# Tuning a nanobody against an anti-sigma factor antagonist

The target is an anti-sigma factor antagonist from cyanobacteria (Cyanophyceae), possibly one domain of a larger protein.

Target sequence: MNINIFEPSGSLDGNKANELRNDVKDALSKGAKTILIDLKDVSFMNSSGIGALVATLKEVKKGGSKLFLCSLSEQVRIIFQLTKMERVFNTFLNREEFEENVSKSADG

The binder is a nanobody, which starts as: EVKLVESGGGLVQPGGSLRLSCAASGSTSTFSIMGWYRQTPGKQRDLVADISRDGETYYGDSVKGRFTISRDNTKNTVYLQMNSLKPEDTAVYYCYGFTWDFRLYWGQGTQVTVSS

Computed backbone of the complex, before any changes:
Amino acid sequence: MNINIFEPSGSLDGNKANELRNDVKDALSKGAKTILIDLKDVSFMNSSGIGALVATLKEVKKGGSKLFLCSLSEQVRIIFQLTKMERVFNTFLNREEFEENVSKSADG
Amino acid sequence: EVKLVESGGGLVQPGGSLRLSCAASGSTSTFSIMGWYRQTPGKQRDLVADISRDGETYYGDSVKGRFTISRDNTKNTVYLQMNSLKPEDTAVYYCYGFTWDFRLYWGQGTQVTVSS
């Protein structure tokens, strides 16, 4: 399985989120089918950062690939609840949960 | 600096009512949403209710129909009327303010205990 993992850090503002978006686009152009963004080192996101993540999700879906998030801090989780993003993104508690759920998928 | 100050918590019998209030001192008109989360020991904070500057409300499923949130934008104050309280409503209730750039501000929390 070819899983592409990205680990942004600090505050995920519009600039950092756009850099991440470009890195994901590059991976998609090289045939990536599964993208995991591990947010364990992200303490905050602003509205521009979330907007760029939504744009990234749309690009991943357009290419027929899957995007997952994991390791949301409590602050980021609450921001996702308040912005209704928990219904938009597929999230896991951590990498271990991601591996258990994605590795067990029959849809390879 | 912005501070959020809760009041109105306490002990109440099942079926009773409480009214929480939360005032932002240091006044800012930047809160797009104000509301409450609640937390029981060992669990994450759960969204109870919130309200936008325009009056749009949201309620968690477990409180819908029993709680009413309202907001006074001129005082930067949010209110939560809690009716038909149940033991499972027992928690620390945290007031919060959420800005257009997604910053969260929290109060210190107020204990609500529903017990016979």
């Amino acid at each position: 399985m070819n899983i592409n993992i990205f680990e942004p850090s600090g505050s995920l503002d519009g600039n950092k989120a756009n850099e991440l978006r470009n890195d994901v686009k590059d991976a998609l152009s090289k045939g990536a089918k599964t993208i995991l963004i591990d947010l364990k080192d992200v303490s905050f996101m602003n509205s521009s950062g979330i907007g760029a993540l939504v744009a990234t999700l749309k690009e991943v879906k357009k290419g027929g690939s899957k995007l997952f998030l994991c390791s949301l801090s409590e602050q980021v989780r609450i921001i996702f609840q308040l912005t209704k993003m928990e219904r938009v993104f597929n999230t896991f508690l951590n990498r271990e949960e991601f591996e258990e759920n994605v590795s067990k998928s029959a849809d390879g | 600096e912005v501070k959020l100050v809760e009041s109105g918590g306490g002990l109440v019998q099942p079926g009773g009512s409480l009214r929480l209030s939360c005032a932002a001192s240091g006044s800012t008109s930047t809160f797009s949403i104000m509301g409450w989360y609640r937390q029981t020991p060992g669990k994450q904070r759960d969204l109870v209710a919130d309200i936008s500057r325009d009056g749009e409300t949201y309620y968690g499923d477990s409180v819908k129909g029993r709680f009413t949130i309202s907001r006074d934008n001129t005082k930067n104050t949010v209110y939560l009327q809690m009716n038909s309280l149940k033991p499972e409503d027992t928690a620390v209730y945290y007031c919060y303010g959420f800005t257009w750039d997604f910053r969260l501000y929290w109060g210190q929390g107020t204990q609500v205990t529903v017990s016979s």

Both chains are numbered sequentially, with no antibody numbering scheme. The target site comprises the helical residues S47, I50, E74, Q75, R77, I78, I79, Q81, L82 and T83, and the loop residues F44, M45, N46 and K84.

Every structure and outcome here is a computed prediction, not a laboratory measurement. Each step makes replacements in the nanobody and compares the result with the reference, the best design so far. The first reference is the starting design, which cannot be placed reliably on the target.

## Y to K at position 96

The binder's Y96, at the base of the CDR3 loop, has no known contacts yet. How would binding shift if this aromatic residue became a positively charged lysine?

It is predicted to weaken. The variant cannot be placed reliably either, so no contact explains the loss.

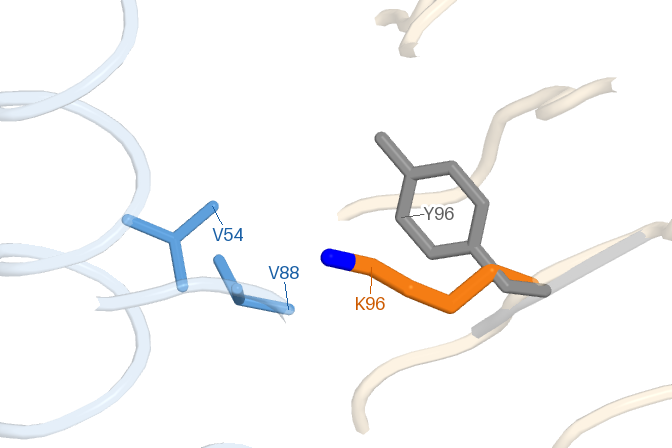
Y to K at 96 near target V54 and V88, with the old binder laid onto the new pose; in close-ups the old side chain is gray, the new one orange and the target's residues blue. Dashes in these pictures mark polar contacts in a single prediction; the text follows the consensus of the predictions, so the two can differ.

## F to L at position 102, R to Q at 103, L to W at 104

These three CDR3 neighbors also lack known partners. If we swap in all three replacements, does the binder hold the target any differently?

Yes, it is predicted to lose hold. Its placement remains uncertain, and no single replacement can be blamed.

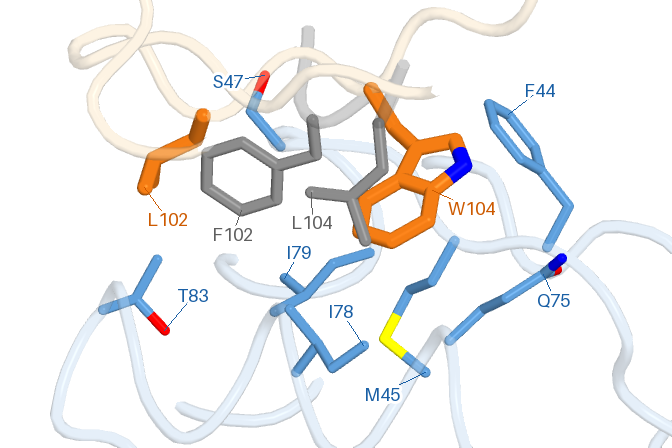
F to L at 102 and L to W at 104, with target F44, M45, S47, Q75, I78, I79 and T83.

## F to R at position 102

Now F102 changes alone, from a hydrophobic ring to a charged chain. Which direction does affinity move?

Downward, in the prediction. The ring may be useful, but there are no trustworthy contacts to show why.

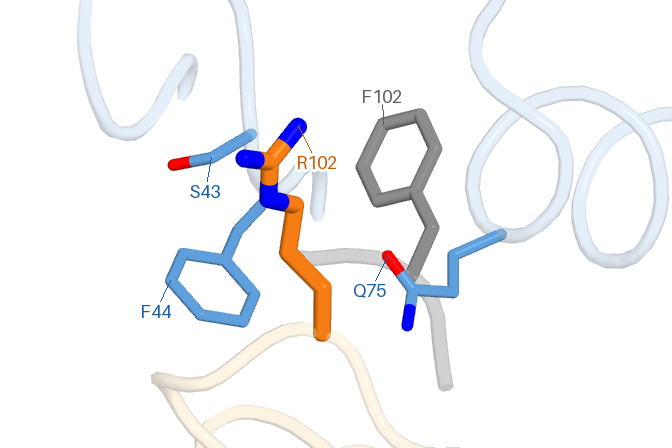
F to R at 102 near target S43, F44 and Q75, with the old binder laid onto the new pose.

## R to L at position 103

Beside it in CDR3, R103 has no established partner. How would binding shift if the binder gave up this charge for a leucine?

It would probably not shift. The pose is still unresolved, and the starting design remains the reference.

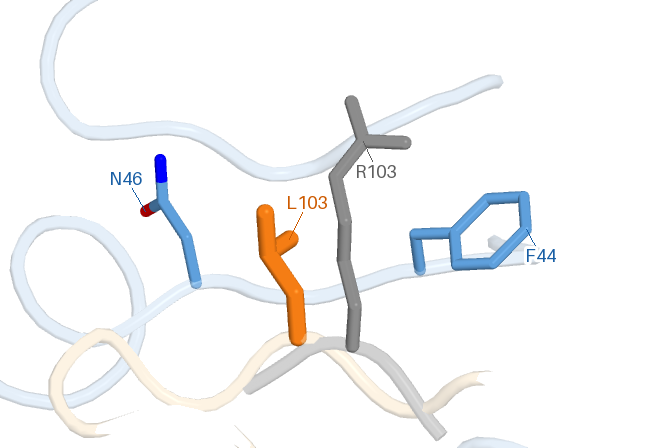
R to L at 103, with target F44 and N46.

## F to W at position 98, F to W at 102

Both CDR3 phenylalanines, still without known contacts, become bulkier tryptophans. Does the binder hold on any differently?

Yes, its predicted hold is weaker. The larger rings might fit poorly, but the uncertain pose cannot confirm this or separate their effects.

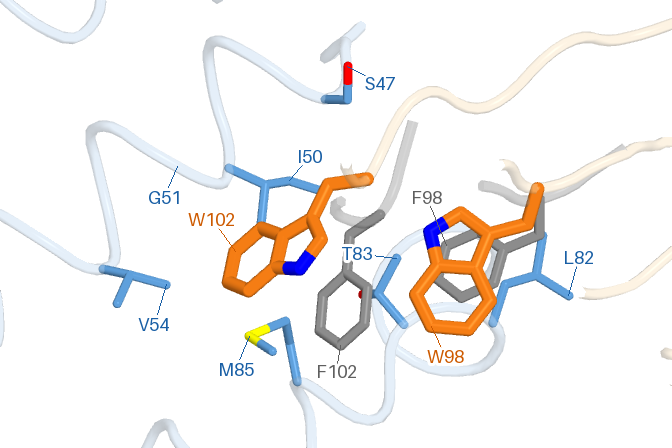
F to W at 98 and 102 near target S47, I50, G51, V54, L82, T83 and M85, with the old binder laid onto the new pose.

## Y to D at position 58

Y58 lies in CDR2, and its contacts are likewise unknown. Which way does affinity move with a small, negative aspartate here?

Upward, according to the prediction, and this variant becomes the reference. A credible pose emerges, with D58 forming a salt bridge to target K84. Pairing opposite charges plausibly helps settle the nanobody in one orientation.

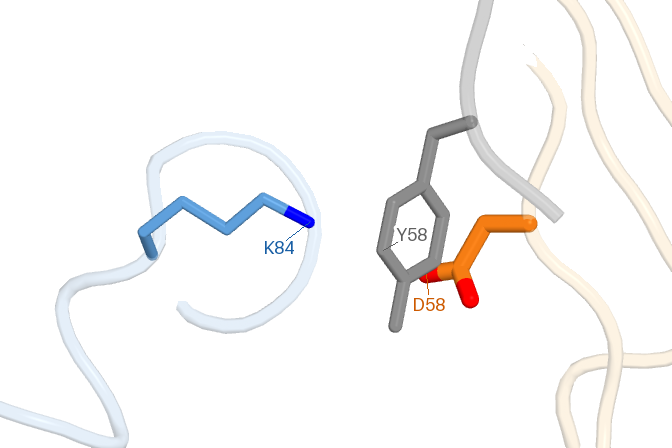
Y to D at 58, with target K84.

## S to V at position 29, W to E at 100, R to V at 103

S29 in CDR1 and W100 and R103 in CDR3 make no lasting contact with the target. How would binding shift if all three changed?

It would probably strengthen, so all three replacements are carried forward. E100 only grazes target S47, and neither valine makes a stable contact. The contacts do not explain the gain, and no one replacement can claim it.

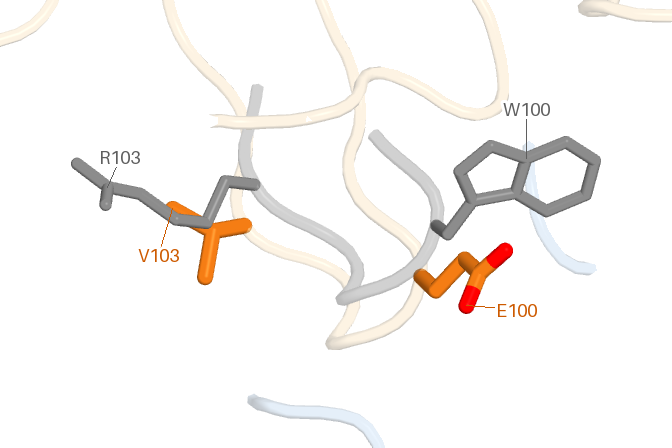
R to V at 103 and W to E at 100, with no target residue close enough to be drawn.

## F to H at position 98

In the reference, F98 rests against target I79, L82 and T83. If we swap in histidine, does the binder hold on any differently?

Yes, its predicted hold is far weaker, and the pose becomes unreliable again. Histidine keeps a ring but is smaller and more polar, which probably suits this largely hydrophobic patch poorly.

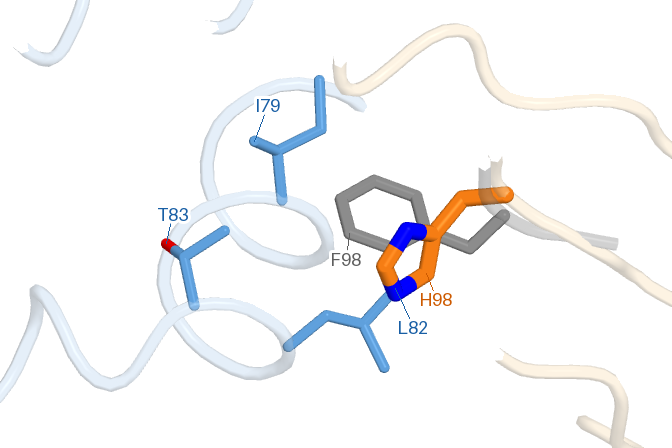
F to H at 98 near target I79, L82 and T83, with the variant laid onto the earlier design's pose.

## D to V at position 58, F to M at 98

D58 only brushes target K84 in the current reference, while F98 covers target I79, L82 and T83. Which direction does affinity move with valine and methionine?

Downward, as modelled. V58 still brushes the lysine but has no charge to offer. M98 keeps only target L82, and the binder's L104 picks up target I79. Either the lost charge or the lost ring could be responsible.

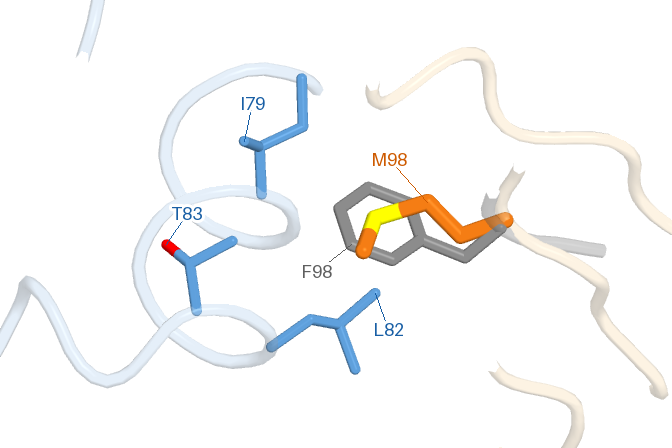
F to M at 98, with target I79, L82 and T83.

## F to L at position 98, E to F at 100, F to L at 102

Alongside F98 and its patch, F102 lies against target N46, S47, I50 and T83, and E100 skims target S47. How would binding shift with leucines at 98 and 102 and a ring at 100?

It would likely weaken. No dependable pose survives. A ring at 100 apparently cannot stand in for the other two, though the three effects are entangled.

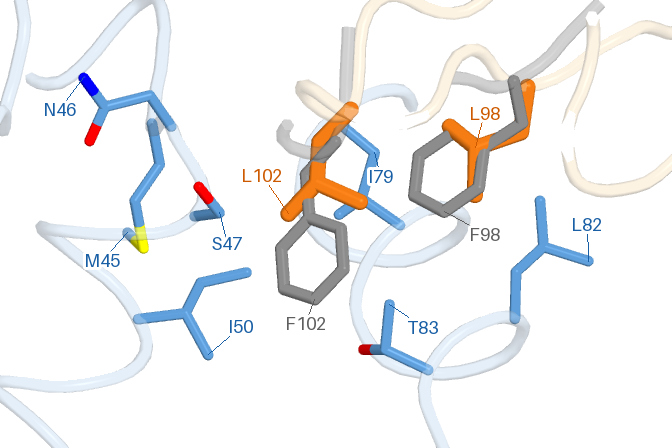
F to L at 98 and 102, with target M45, N46, S47, I50, I79, L82 and T83.

## Y to L at position 96, L to D at 104

At either end of CDR3, Y96 leans on target L82 and L104 on target I78. If we swap in this pair, does the binder hold on any differently?

Yes, it is predicted to hold on better, making this the new reference. L96 keeps target L82, and D104 hydrogen bonds to target Q75. The binder's D50 now reaches target L82 and forms a salt bridge with target K84, while its Q44 meets target E74. Binder R45 loses target E74, and binder W106 loses a hydrogen bond to target Q75. The interface seems to have resettled, but this step alone cannot say which replacement helps.

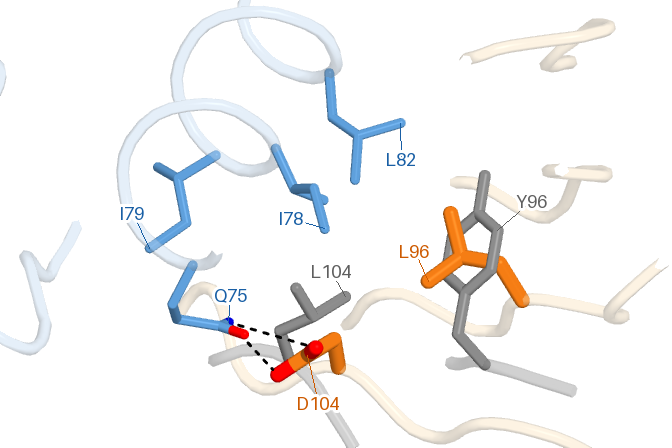
L to D at 104 and Y to L at 96, with target Q75, I78, I79 and L82.

## L to F at position 96

The binder's L96 sits against target L82. Which direction does affinity move if it becomes phenylalanine?

Sharply downward, in the prediction. F96 still touches target L82, and the binder's Y37 joins it, so lost contacts are not the explanation. An aromatic ring may be too bulky here for the surfaces to seat well.

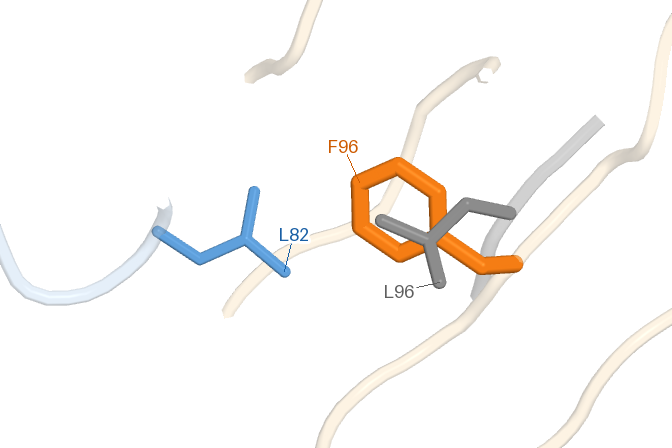
L to F at 96, with target L82.

## D to N at position 58

D58 now lies against target K84 and forms salt bridges with both it and target R87. How would binding shift with asparagine, similar in shape but neutral?

It would likely weaken. N58 makes only glancing contact with target K84, and both bridges disappear. Binder F102 also loses target I79, while binder R45 regains target E74. Since size hardly changes, the negative charge is probably what matters.

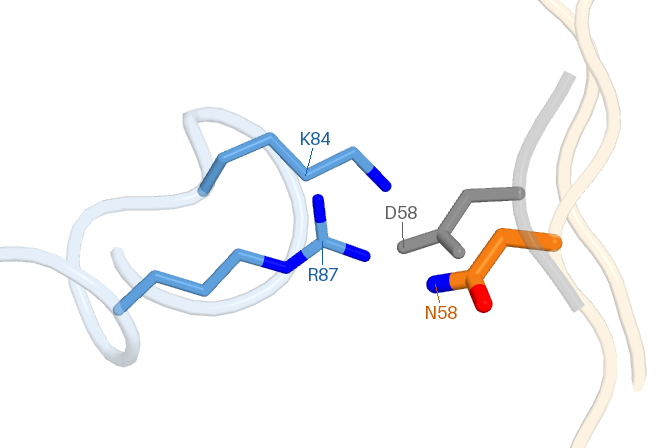
D to N at 58, with target K84 and R87.

## I to M at position 33

I33, in CDR1, is another residue resting on target L82. If we swap in a more flexible methionine, does the binder hold on any differently?

Not really; predicted binding is about the same, and the reference keeps I33. M33 lightly touches target L82 and K84, and binder D58 no longer nestles against that lysine. A close fit at 33 may matter little.

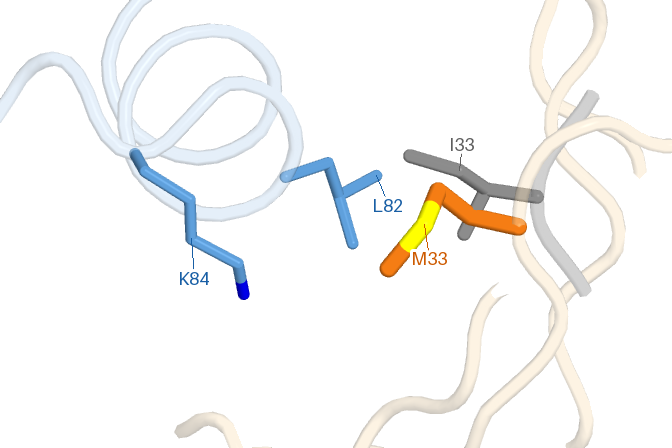
I to M at 33, with target L82 and K84.

## D to L at position 104

D104 makes a hydrogen bond to target Q75. Which direction does affinity move when the original leucine returns?

Upward, as computed, and this becomes the reference. L104 spreads across target Q75, I78 and I79, and binder R45 regains target E74. Binder D50 loses its salt bridge to target K84, and D58 sits less closely against it. Covering two isoleucines seems worth more than the hydrogen bond.

This design differs from the reference before the paired change at 96 and 104 only by L96, so the leucine at 96 can now be credited with a predicted gain.

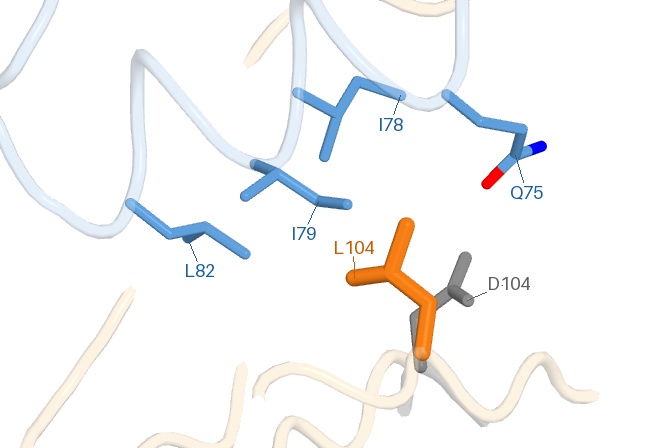
D to L at 104, with target Q75, I78, I79 and L82.

## F to R at position 102, with L96 and D58 present

F102 now contacts target N46, S47, I50, I79 and T83. How would binding shift if the binder took on arginine in this setting?

It would likely weaken, as it did in the starting design. R102 retains only target T83. A flexible, charged chain probably cannot fill the partly hydrophobic space between the target's helices as the ring does.

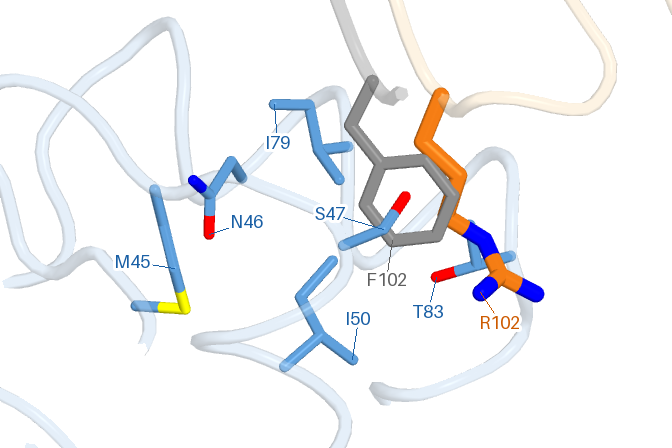
F to R at 102, with target M45, N46, S47, I50, I79 and T83.

## F to D at position 98, E to T at 100, F to T at 102

F98 and F102 together span the target from N46 and I50 to L82 and T83, with E100 just reaching target S47. With three small polar residues, does the binder hold on any differently?

Yes, it is predicted to lose hold badly. D98 keeps only target L82, T100 has no lasting contact, and T102 merely skims its surroundings. Removing both rings probably strips the interface of its hydrophobic center, though their shares cannot be separated.

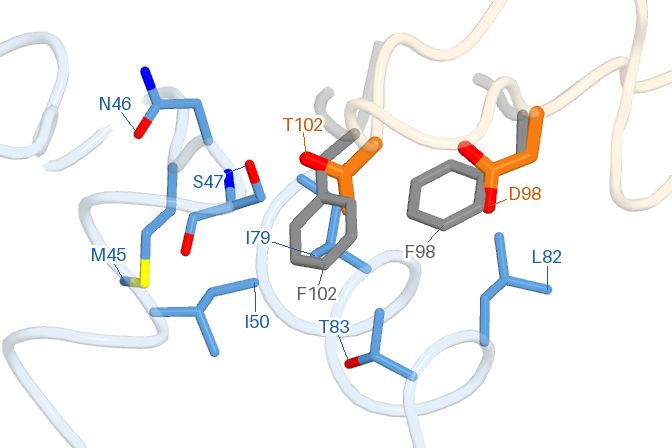
F to T at 102 and F to D at 98, with target M45, N46, S47, I50, I79, L82 and T83.

## T to G at position 28, F to L at 98, F to A at 102

T28 in CDR1 has no regular partner, while the two phenylalanines share target I79 and T83 among their contacts. Which way does affinity move with glycine, leucine and alanine?

Downward, by prediction. G28 stays clear of the target, L98 keeps only target L82, and A102 only target N46. Binder L104 loses target Q75 and I79, and R45 loses target E74. New contacts, from binder Y37 to target Q81 and from D50 and D58 to target K84, do not compensate. Smaller nonpolar side chains seem unable to cover the patch.

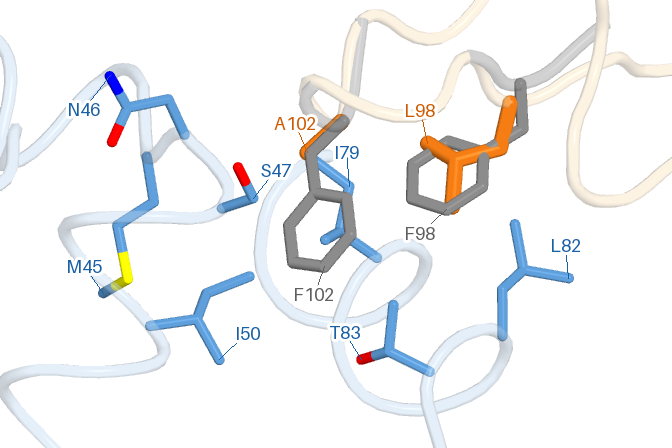
F to A at 102 and F to L at 98, with target M45, N46, S47, I50, I79, L82 and T83.

## D to Q at position 101, L to F at 104

In CDR3, D101 grazes target F44, N46 and S47, and L104 lies across target Q75, I78 and I79. How would binding shift with glutamine and phenylalanine?

It would likely weaken. Q101 grazes only target F44. F104 adds target L82 to the leucine's contacts, but binder F98 loses target I79. Binder D50 and D58 gain salt bridges to target K84 and R87 respectively, and binder Q44 rests on target R77. The new ring may crowd F98, or the lost charge at 101 may matter.

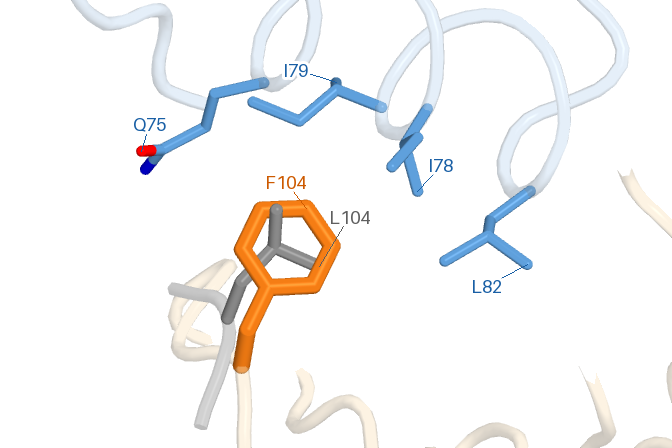
L to F at 104, with target Q75, I78, I79 and L82.

## What this target favors

The best design is the one with leucine restored at 104. It carries S to V at position 29, Y to D at 58, Y to L at 96, W to E at 100 and R to V at 103. Its predicted binding is far better than the start's, and its modelled interface is moderately reliable.

Final sequence: EVKLVESGGGLVQPGGSLRLSCAASGSTVTFSIMGWYRQTPGKQRDLVADISRDGETDYGDSVKGRFTISRDNTKNTVYLQMNSLKPEDTAVYYCLGFTEDFVLYWGQGTQVTVSS

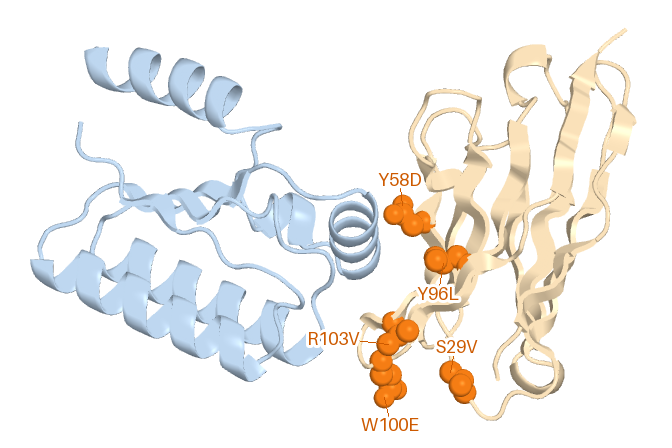
The whole final complex, with the target pale blue, the binder pale orange and side chains that differ from the start as orange spheres.

The predictions favor hydrophobic cover for target I50, I78, I79 and L82. Phenylalanines at binder positions 98 and 102 supply much of it, flanked by leucine at 96 against target L82 and leucine at 104 against target I78 and I79. At the edge, they favor a negative charge at 58, facing target K84.

The binder's framework, never varied here, completes the modelled interface. Y37 and W106 rest on target I78, Y37 hydrogen bonds to target Q81, and Q44 and R45 engage target E74 and R77. Binder position 33 tolerates methionine, while the individual roles of 29, 100 and 103 remain unclear.

The predictions argue against a ring at 96, removing the charge at 58, putting aspartate at 104, and giving up either central phenylalanine, especially for a polar residue. They also suggest that added bulk or extra contacts do not help unless the hydrophobic center stays well seated.